Engineer: A tryptophan stands out among the mostly nonpolar residues at this site on the target, a peroxiredoxin family protein from Thermoproteaceae.

The target sequence is: MADKISMIVFTGTDDKMIPVGVISQAAAALGYEVYIFFTGWAMFKLLKQPMGEVWPKEFEGMVPKLKEGMARLKAPSWKDMLKQAKSMGAKVYVCSMMAEAAGLKKEDFDPTLVDDVVGVTTFLEQAKGGQVLFI

The starting design, a 68-residue minibinder, is: SERLERRLYREFRRAKAAVRRFFRVRRETGGDPNDPRYQRAFAVMGRRFDRFDRAMKAFMQDEVRRMQ

Folding the sequences together gives this model.
Amino acid sequence: MADKISMIVFTGTDDKMIPVGVISQAAAALGYEVYIFFTGWAMFKLLKQPMGEVWPKEFEGMVPKLKEGMARLKAPSWKDMLKQAKSMGAKVYVCSMMAEAAGLKKEDFDPTLVDDVVGVTTFLEQAKGGQVLFI
Amino acid sequence: SERLERRLYREFRRAKAAVRRFFRVRRETGGDPNDPRYQRAFAVMGRRFDRFDRAMKAFMQDEVRRMQ
């Protein structure tokens, strides 16, 4: 396999955004080609006007403690980690089919996070020969 | 697969229609989330998008398996 990792992100809860940030940043720092495709409910995390945080209901009580710990450690947010990965060459895409269904255009997404709105086939051709993760 | 691709396109059309219908109803109800028409259209839109999401996931999982 090539030194390439592609992440296909479906889950739109904040607990899943953390591994997206961590893996993308780490892989990029190790010299991997990194491609990230946001689709499904996860697409909404990348809007200019974000919907706010969404956590699994069973973990809601833990969120303040987690945030306290992250602040104490000066941990970057998942958006910061993603931006760091992008600064090292990682590319972030939104699924055009999902965006169209939701009535969204490229202009609706945060340009500091999203490189382009692309089709599934275009993304999968780019992902060939590397590792693919579903989140 | 052709079967999963047909399912994906079908769910895409249905999700898009449900989203358009919700925004029409939202306009007609003045955006009032307590209006039963608003609530029904919002619920329908959510269910159609969940189905479209699952169809996309199945399609992409199948495509990735065939690449490996």

How do they meet?

Analyst: The binder's first helix lies against target Met97, Glu100, Ala101 and Ala102. Its second runs from target Trp41 past Phe10 and Val120 to Phe134. Every structure and outcome here is a computed prediction, with no experiment to confirm it.

Engineer: What does Gln61Met do in the binder's second helix?

Analyst: It ranks about level with the start and is not kept. Both side chains rest against target Phe134, so trading an amide for a thioether appears to matter little by itself.

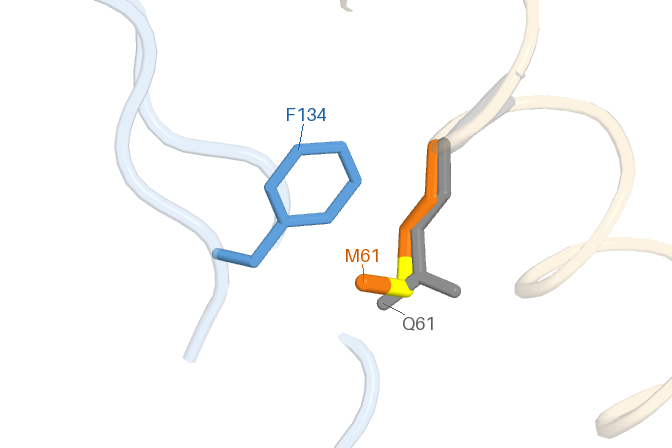
Gln61Met beside target Phe134, with the old side chain gray, the new one orange and target residues blue. The close-ups each come from a single predicted structure, whose polar contacts are dashed; the discussion ignores those that don't recur across predictions.

Engineer: And Met60Trp, next door?

Analyst: That ranks far lower. Met60 reaches into a hydrophobic pocket lined by target Ile8, Phe10, Phe37, Val120, Leu124 and Phe134. The variant has no reliable pose, but a rigid indole is plausibly too large for space that flexible methionine can occupy.

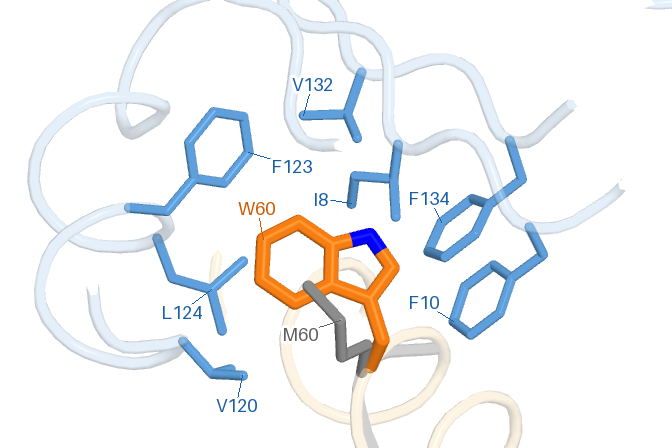
Met60Trp laid onto the earlier design's pose, among target Ile8, Phe10, Val120, Leu124 and Phe134.

Engineer: What about Phe12Asn with Gln61Val, one in each helix?

Analyst: The pair is expected to hurt. Phe12 covers target Met97, Glu100 and Ala101, while Gln61 meets target Phe134. A small amide would offer less nonpolar surface than the ring, and valine suits helices poorly, but the new arrangement is uncertain and either could be responsible.

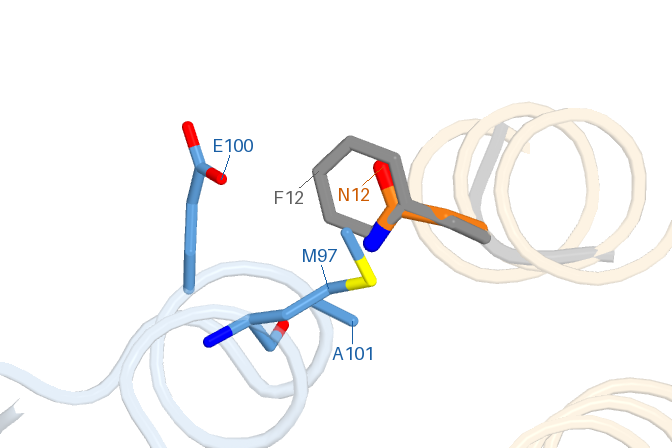
Phe12Asn near target Met97, Glu100 and Ala101.

Engineer: How do Phe52Tyr and Asp53Asn fare, midway along the second helix?

Analyst: They come out far behind in the prediction, with no dependable placement. In the start, Phe52 nestles against target Met97, Met98 and Ala101, and Asp53 against target Trp41. Burying tyrosine's hydroxyl among nonpolar groups could be costly, though that substitution never appears alone.

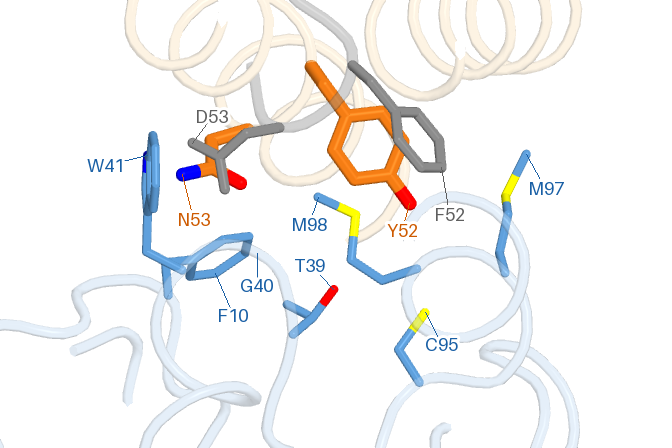
Phe52Tyr and Asp53Asn with target Phe10, Gly40, Trp41, Met97 and Met98.

Engineer: Suppose Asp53Asn comes with Asp50Thr instead?

Analyst: The ranking is essentially unchanged, so the start remains the current lead. Asp50's hydrogen bond to target Trp41 disappears, and Thr50 only grazes that residue. Asn53 brushes target Phe10, Gly40, Trp41 and Met98. Neither carboxylate seems essential, which casts more suspicion on tyrosine in the previous variant.

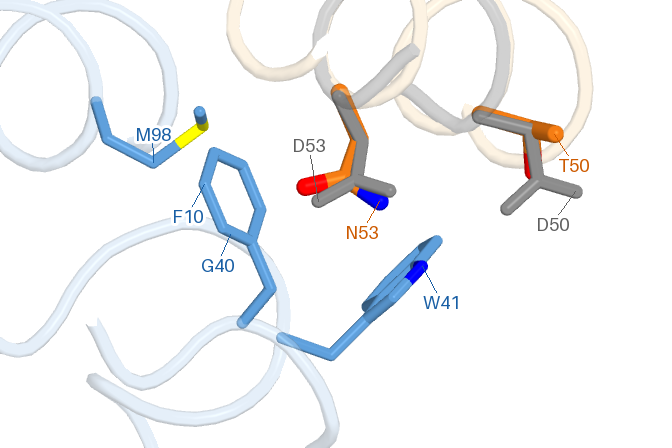
Asp53Asn and Asp50Thr near target Phe10, Gly40, Trp41 and Met98.

Engineer: What happens with Val19Thr and Met67Leu?

Analyst: Together they are predicted to impair binding. Val19 touches target Ala102, and Met67, at the opposite end of the interface, touches target Leu124 and Lys128. Threonine adds polarity and leucine shortens the reach, but without a trustworthy structure the cause stays open.

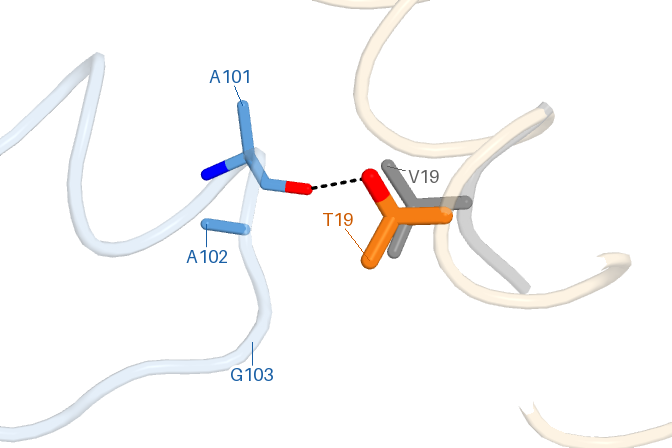
Val19Thr beside target Ala101, Ala102 and Gly103.

Engineer: And Met56Phe, with Gln68Ser at the binder's tail?

Analyst: This variant ranks lower and cannot be placed with confidence. Met56 fits between target Phe10, Met97, Met98 and Val120, whereas Gln68 hardly reaches target Gly130 and Val132. A stiff ring may fit that central space poorly, although the two effects cannot be separated.

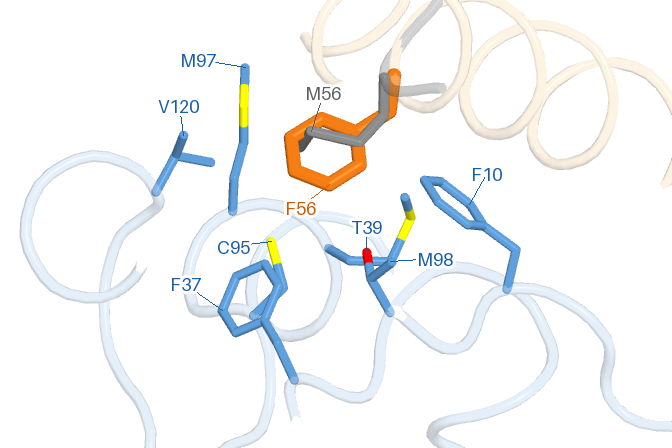
Met56Phe among target Phe10, Met97, Met98 and Val120.

Engineer: What does combining Asp53Asn and Gln61Met give?

Analyst: The combination is expected to help and becomes the current lead. Position 53 shifts its packing from target Trp41 to Gly40, while Met61 stays on target Phe134. A neutral amide may sit more comfortably than a charge on this largely nonpolar surface. Each substitution also appears in a variant that ranks level, so the benefit may depend on context.

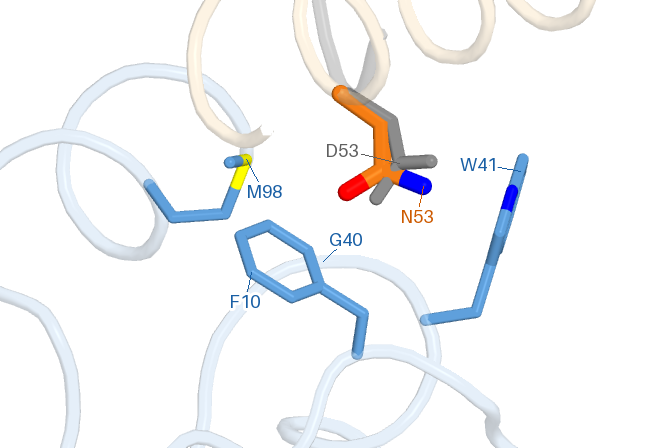
Asp53Asn with target Phe10, Gly40, Trp41 and Met98.

Engineer: On that background, what about Gly46Met, earlier in the second helix?

Analyst: It ranks higher and is carried forward. Glycine scarcely reaches target Trp41, whereas methionine lays a side chain against it. The gain probably comes from covering the indole, and replacing glycine may also steady the helix.

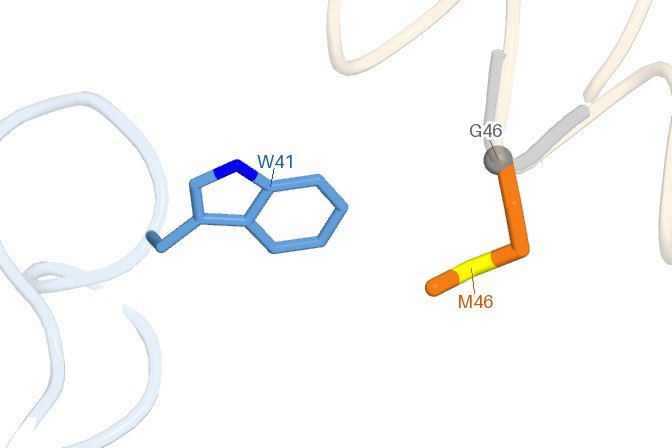
Gly46Met beside target Trp41.

Engineer: How about Phe49Met with Asn53Ala?

Analyst: They are predicted to destabilize the complex. Met49 keeps phenylalanine's contacts with target Trp41 and Phe44 but loses Met98, while Ala53 still meets target Gly40. Binder Met56 also loses target Phe10 and Met98. Despite some new contacts elsewhere, the smaller side chains seem to disturb the central packing.

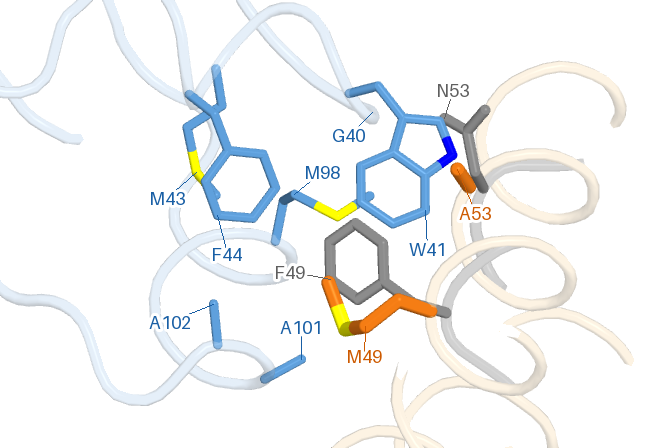
Phe49Met and Asn53Ala near target Gly40, Trp41, Phe44 and Met98.

Engineer: And Asp50Thr with Met60Leu?

Analyst: That variant comes out far ahead in the prediction, and both substitutions join the current lead. Position 50 only skims target Trp41 before and after. Leu60 keeps just target Phe134 from methionine's pocket, but elsewhere binder Lys16, Phe49 and Asn53 gain packing on target Glu100, Ala101 and Phe10, respectively. The helices may settle better as a whole, though neither substitution can take sole credit.

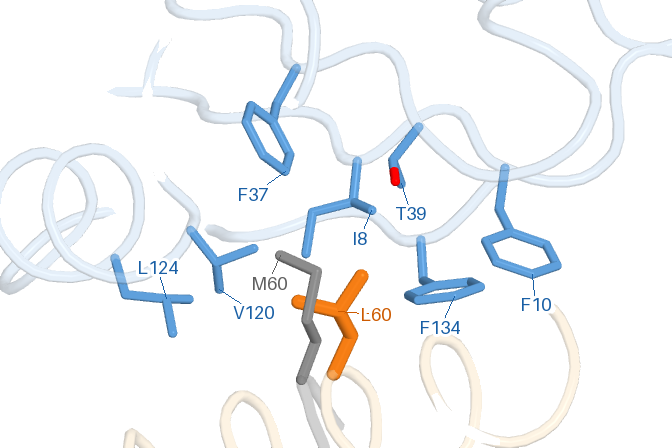
Met60Leu among target Ile8, Phe10, Phe37, Val120, Leu124 and Phe134.

Engineer: What follows from Phe52Leu and Asn53His?

Analyst: They are expected to hurt greatly. Leu52 retains target Met98 but gives up the ring's contacts with Met97 and Ala101. His53 preserves the hydrogen bond that Asn53 now makes to the backbone of target Trp41, yet loses target Met98. Thinner packing around these methionines is a reasonable explanation.

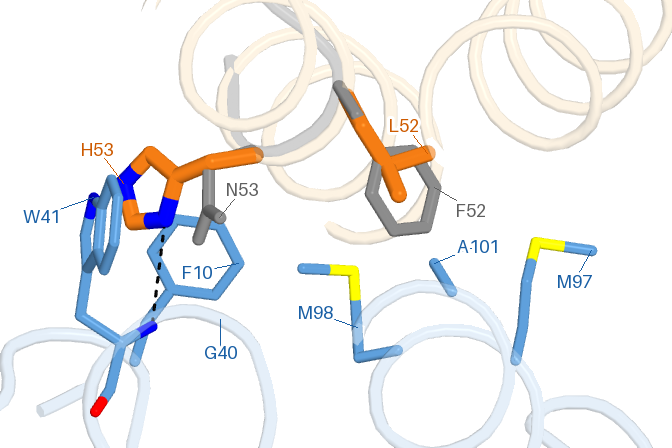
Asn53His and Phe52Leu with target Gly40, Trp41, Met97, Met98 and Ala101.

Engineer: Where does Leu8Ala with Met56Ile land?

Analyst: It ranks far lower, and its pose is unresolved. Alanine would shorten Leu8's reach toward target Met97, and branched isoleucine may not follow Met56 between target Phe10, Met97, Met98 and Val120. Both variants that replace Met56 fall behind, suggesting a preference for a flexible chain, but each carries another substitution.

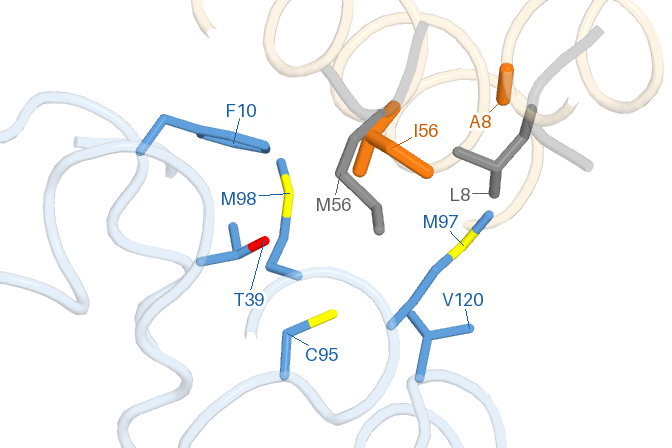
Met56Ile and Leu8Ala near target Phe10, Met97, Met98 and Val120.

Engineer: What about Ala15Trp and Lys57Val?

Analyst: The pair is predicted to impair binding severely. Ala15 sits just within reach of target Ala101, and Lys57 lies along target Phe10 and Phe134. Tryptophan could crowd the interface, and valine lacks lysine's long hydrocarbon stem. No reliable structure emerges to settle it.

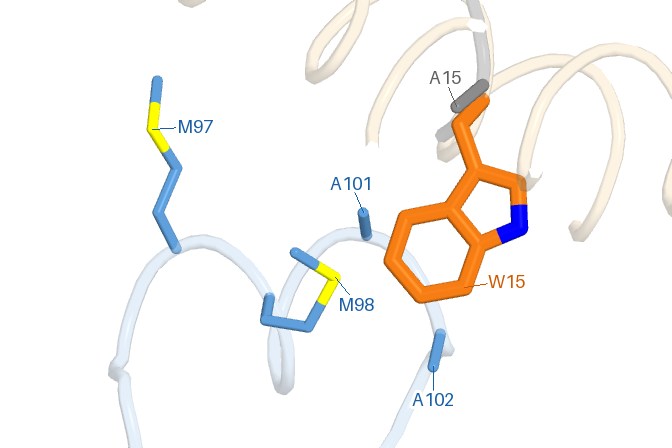
Ala15Trp laid onto the earlier design's pose, near target Met97, Met98, Ala101 and Ala102.

Engineer: And Gln68Trp alone, at the tail?

Analyst: It comes out far behind in the prediction. Glutamine merely grazes target Val132, while tryptophan contacts target Ala127, Lys128 and Val132 and hydrogen bonds to the Gly130 backbone. However, binder Asn53 loses its hydrogen bond to the backbone of target Trp41. Anchoring the tail may shift the helix away from a more valuable interaction.

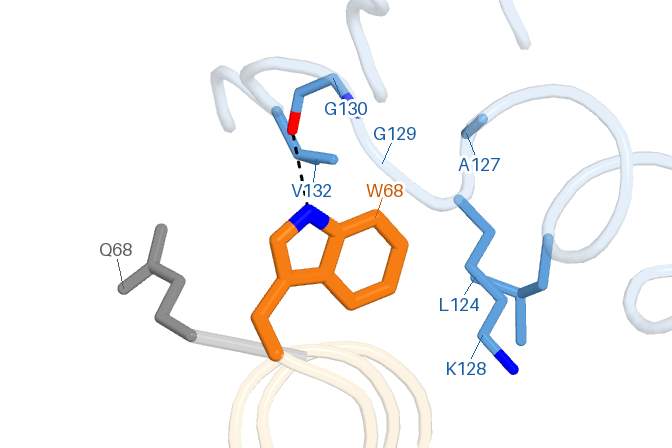
Gln68Trp beside target Ala127, Lys128, Gly130 and Val132.

Engineer: What do Tyr9Gln and Glu63Arg do?

Analyst: They leave the ranking about where it is and are not adopted. Gln9 largely lets go of target Met97, which tyrosine touches, and Arg63 leans on target Leu124 as glutamate does. Position 63 may contribute through its hydrocarbon stem, whichever charge it carries.

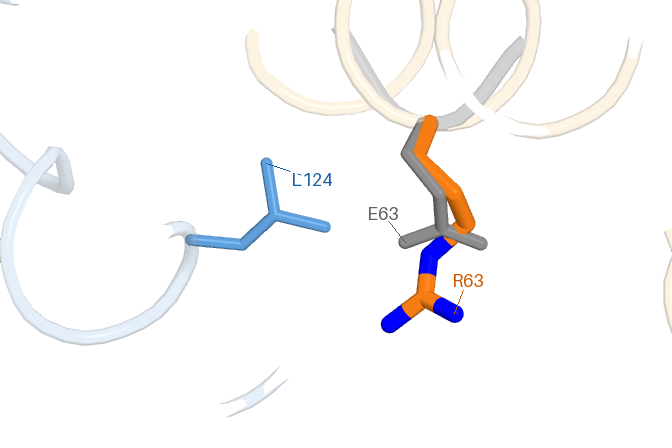
Glu63Arg beside target Leu124.

Engineer: How do Phe12Ser and Phe23Trp fare in the first helix?

Analyst: They are predicted to destabilize the complex substantially. Ser12 keeps target Met97 but loses Glu100 and Ala101. Phe23 has only a glancing contact with target Ala102, and Trp23 finds no lasting partner. Binder Asn53's hydrogen bond also goes. As with Phe12Asn, losing the ring is a plausible cause, though again it is not isolated.

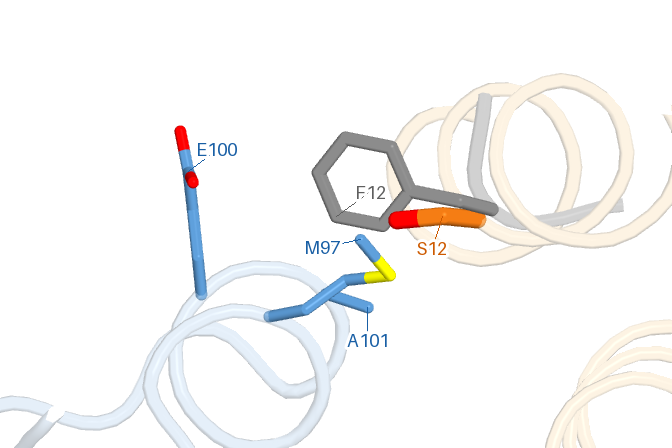
Phe12Ser near target Met97, Glu100 and Ala101.

Engineer: And Lys16Glu, on the same helix?

Analyst: That ranks far lower. Lys16 rests on target Glu100 and Ala101 and forms a salt bridge with Glu100. The variant has no convincing pose, but reversing the charge would presumably turn that attraction into repulsion.

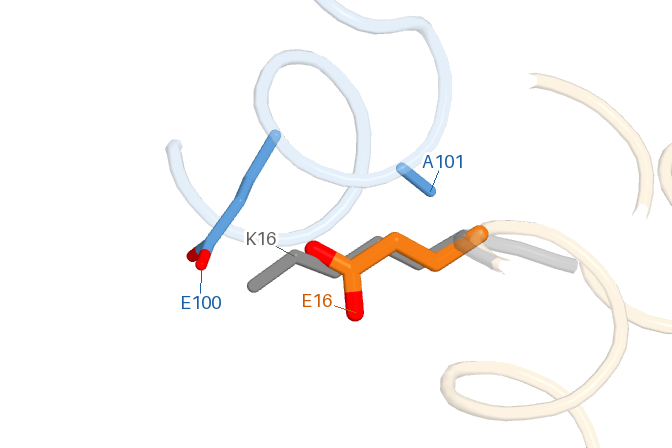
Lys16Glu beside target Glu100 and Ala101.

Engineer: What does Met67Tyr do, at the end of the second helix?

Analyst: It is expected to hurt. Met67 now touches target Ala127 and Lys128, and tyrosine trades Ala127 for target Leu124. Meanwhile, target Val120 loses binder Met56 and picks up binder Leu60, hinting that the ring nudges the helix.

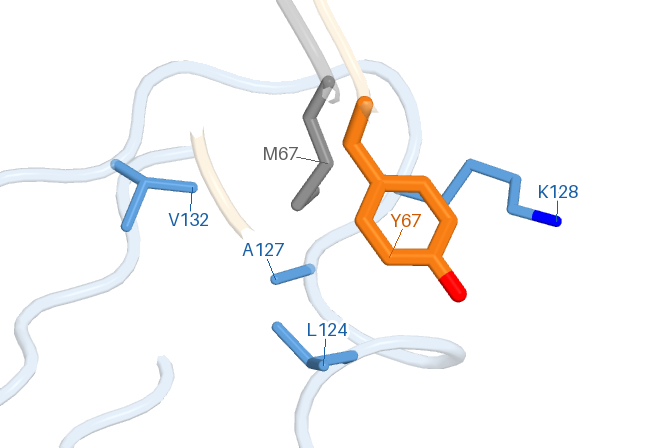
Met67Tyr with target Leu124, Ala127, Lys128 and Val132.

Engineer: Which design is best overall?

Analyst: The one carrying Gly46Met, Asp50Thr, Asp53Asn, Met60Leu and Gln61Met. It ranks far higher than the start, with a confidently predicted interface.

Its sequence is: SERLERRLYREFRRAKAAVRRFFRVRRETGGDPNDPRYQRAFAVMMRRFTRFNRAMKAFLMDEVRRMQ

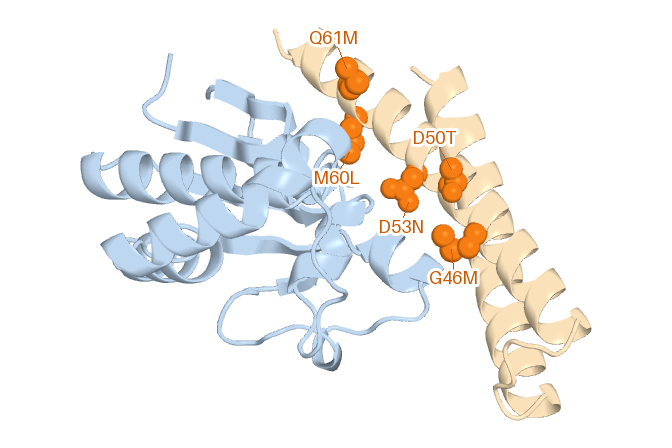
The whole final complex, with the target pale blue, the binder pale orange and side chains that differ from the start as orange spheres.

Engineer: So what does this target want from a binder?

Analyst: The predictions favor a nonpolar core over target Met97, Met98 and Ala101, built from binder phenylalanines at 12, 49 and 52 and a flexible methionine at 56, although that evidence comes from paired substitutions. Single substitutions support a positive charge at 16, facing target Glu100, and methionine at 46, covering target Trp41.

Near that tryptophan, the favored design has neutral Thr50 and Asn53, the latter hydrogen bonding to the target backbone. Farther along, binder Lys57, Leu60 and Met61 gather around target Phe134.

The predictions disfavor an acid at 16, tryptophan at 60 or 68, and tyrosine at 67. Less certainly, they argue against small polar residues at 12, bulk at 15 and reshaping the core side chains. Extra contacts at the edge are not expected to help when they disturb the center.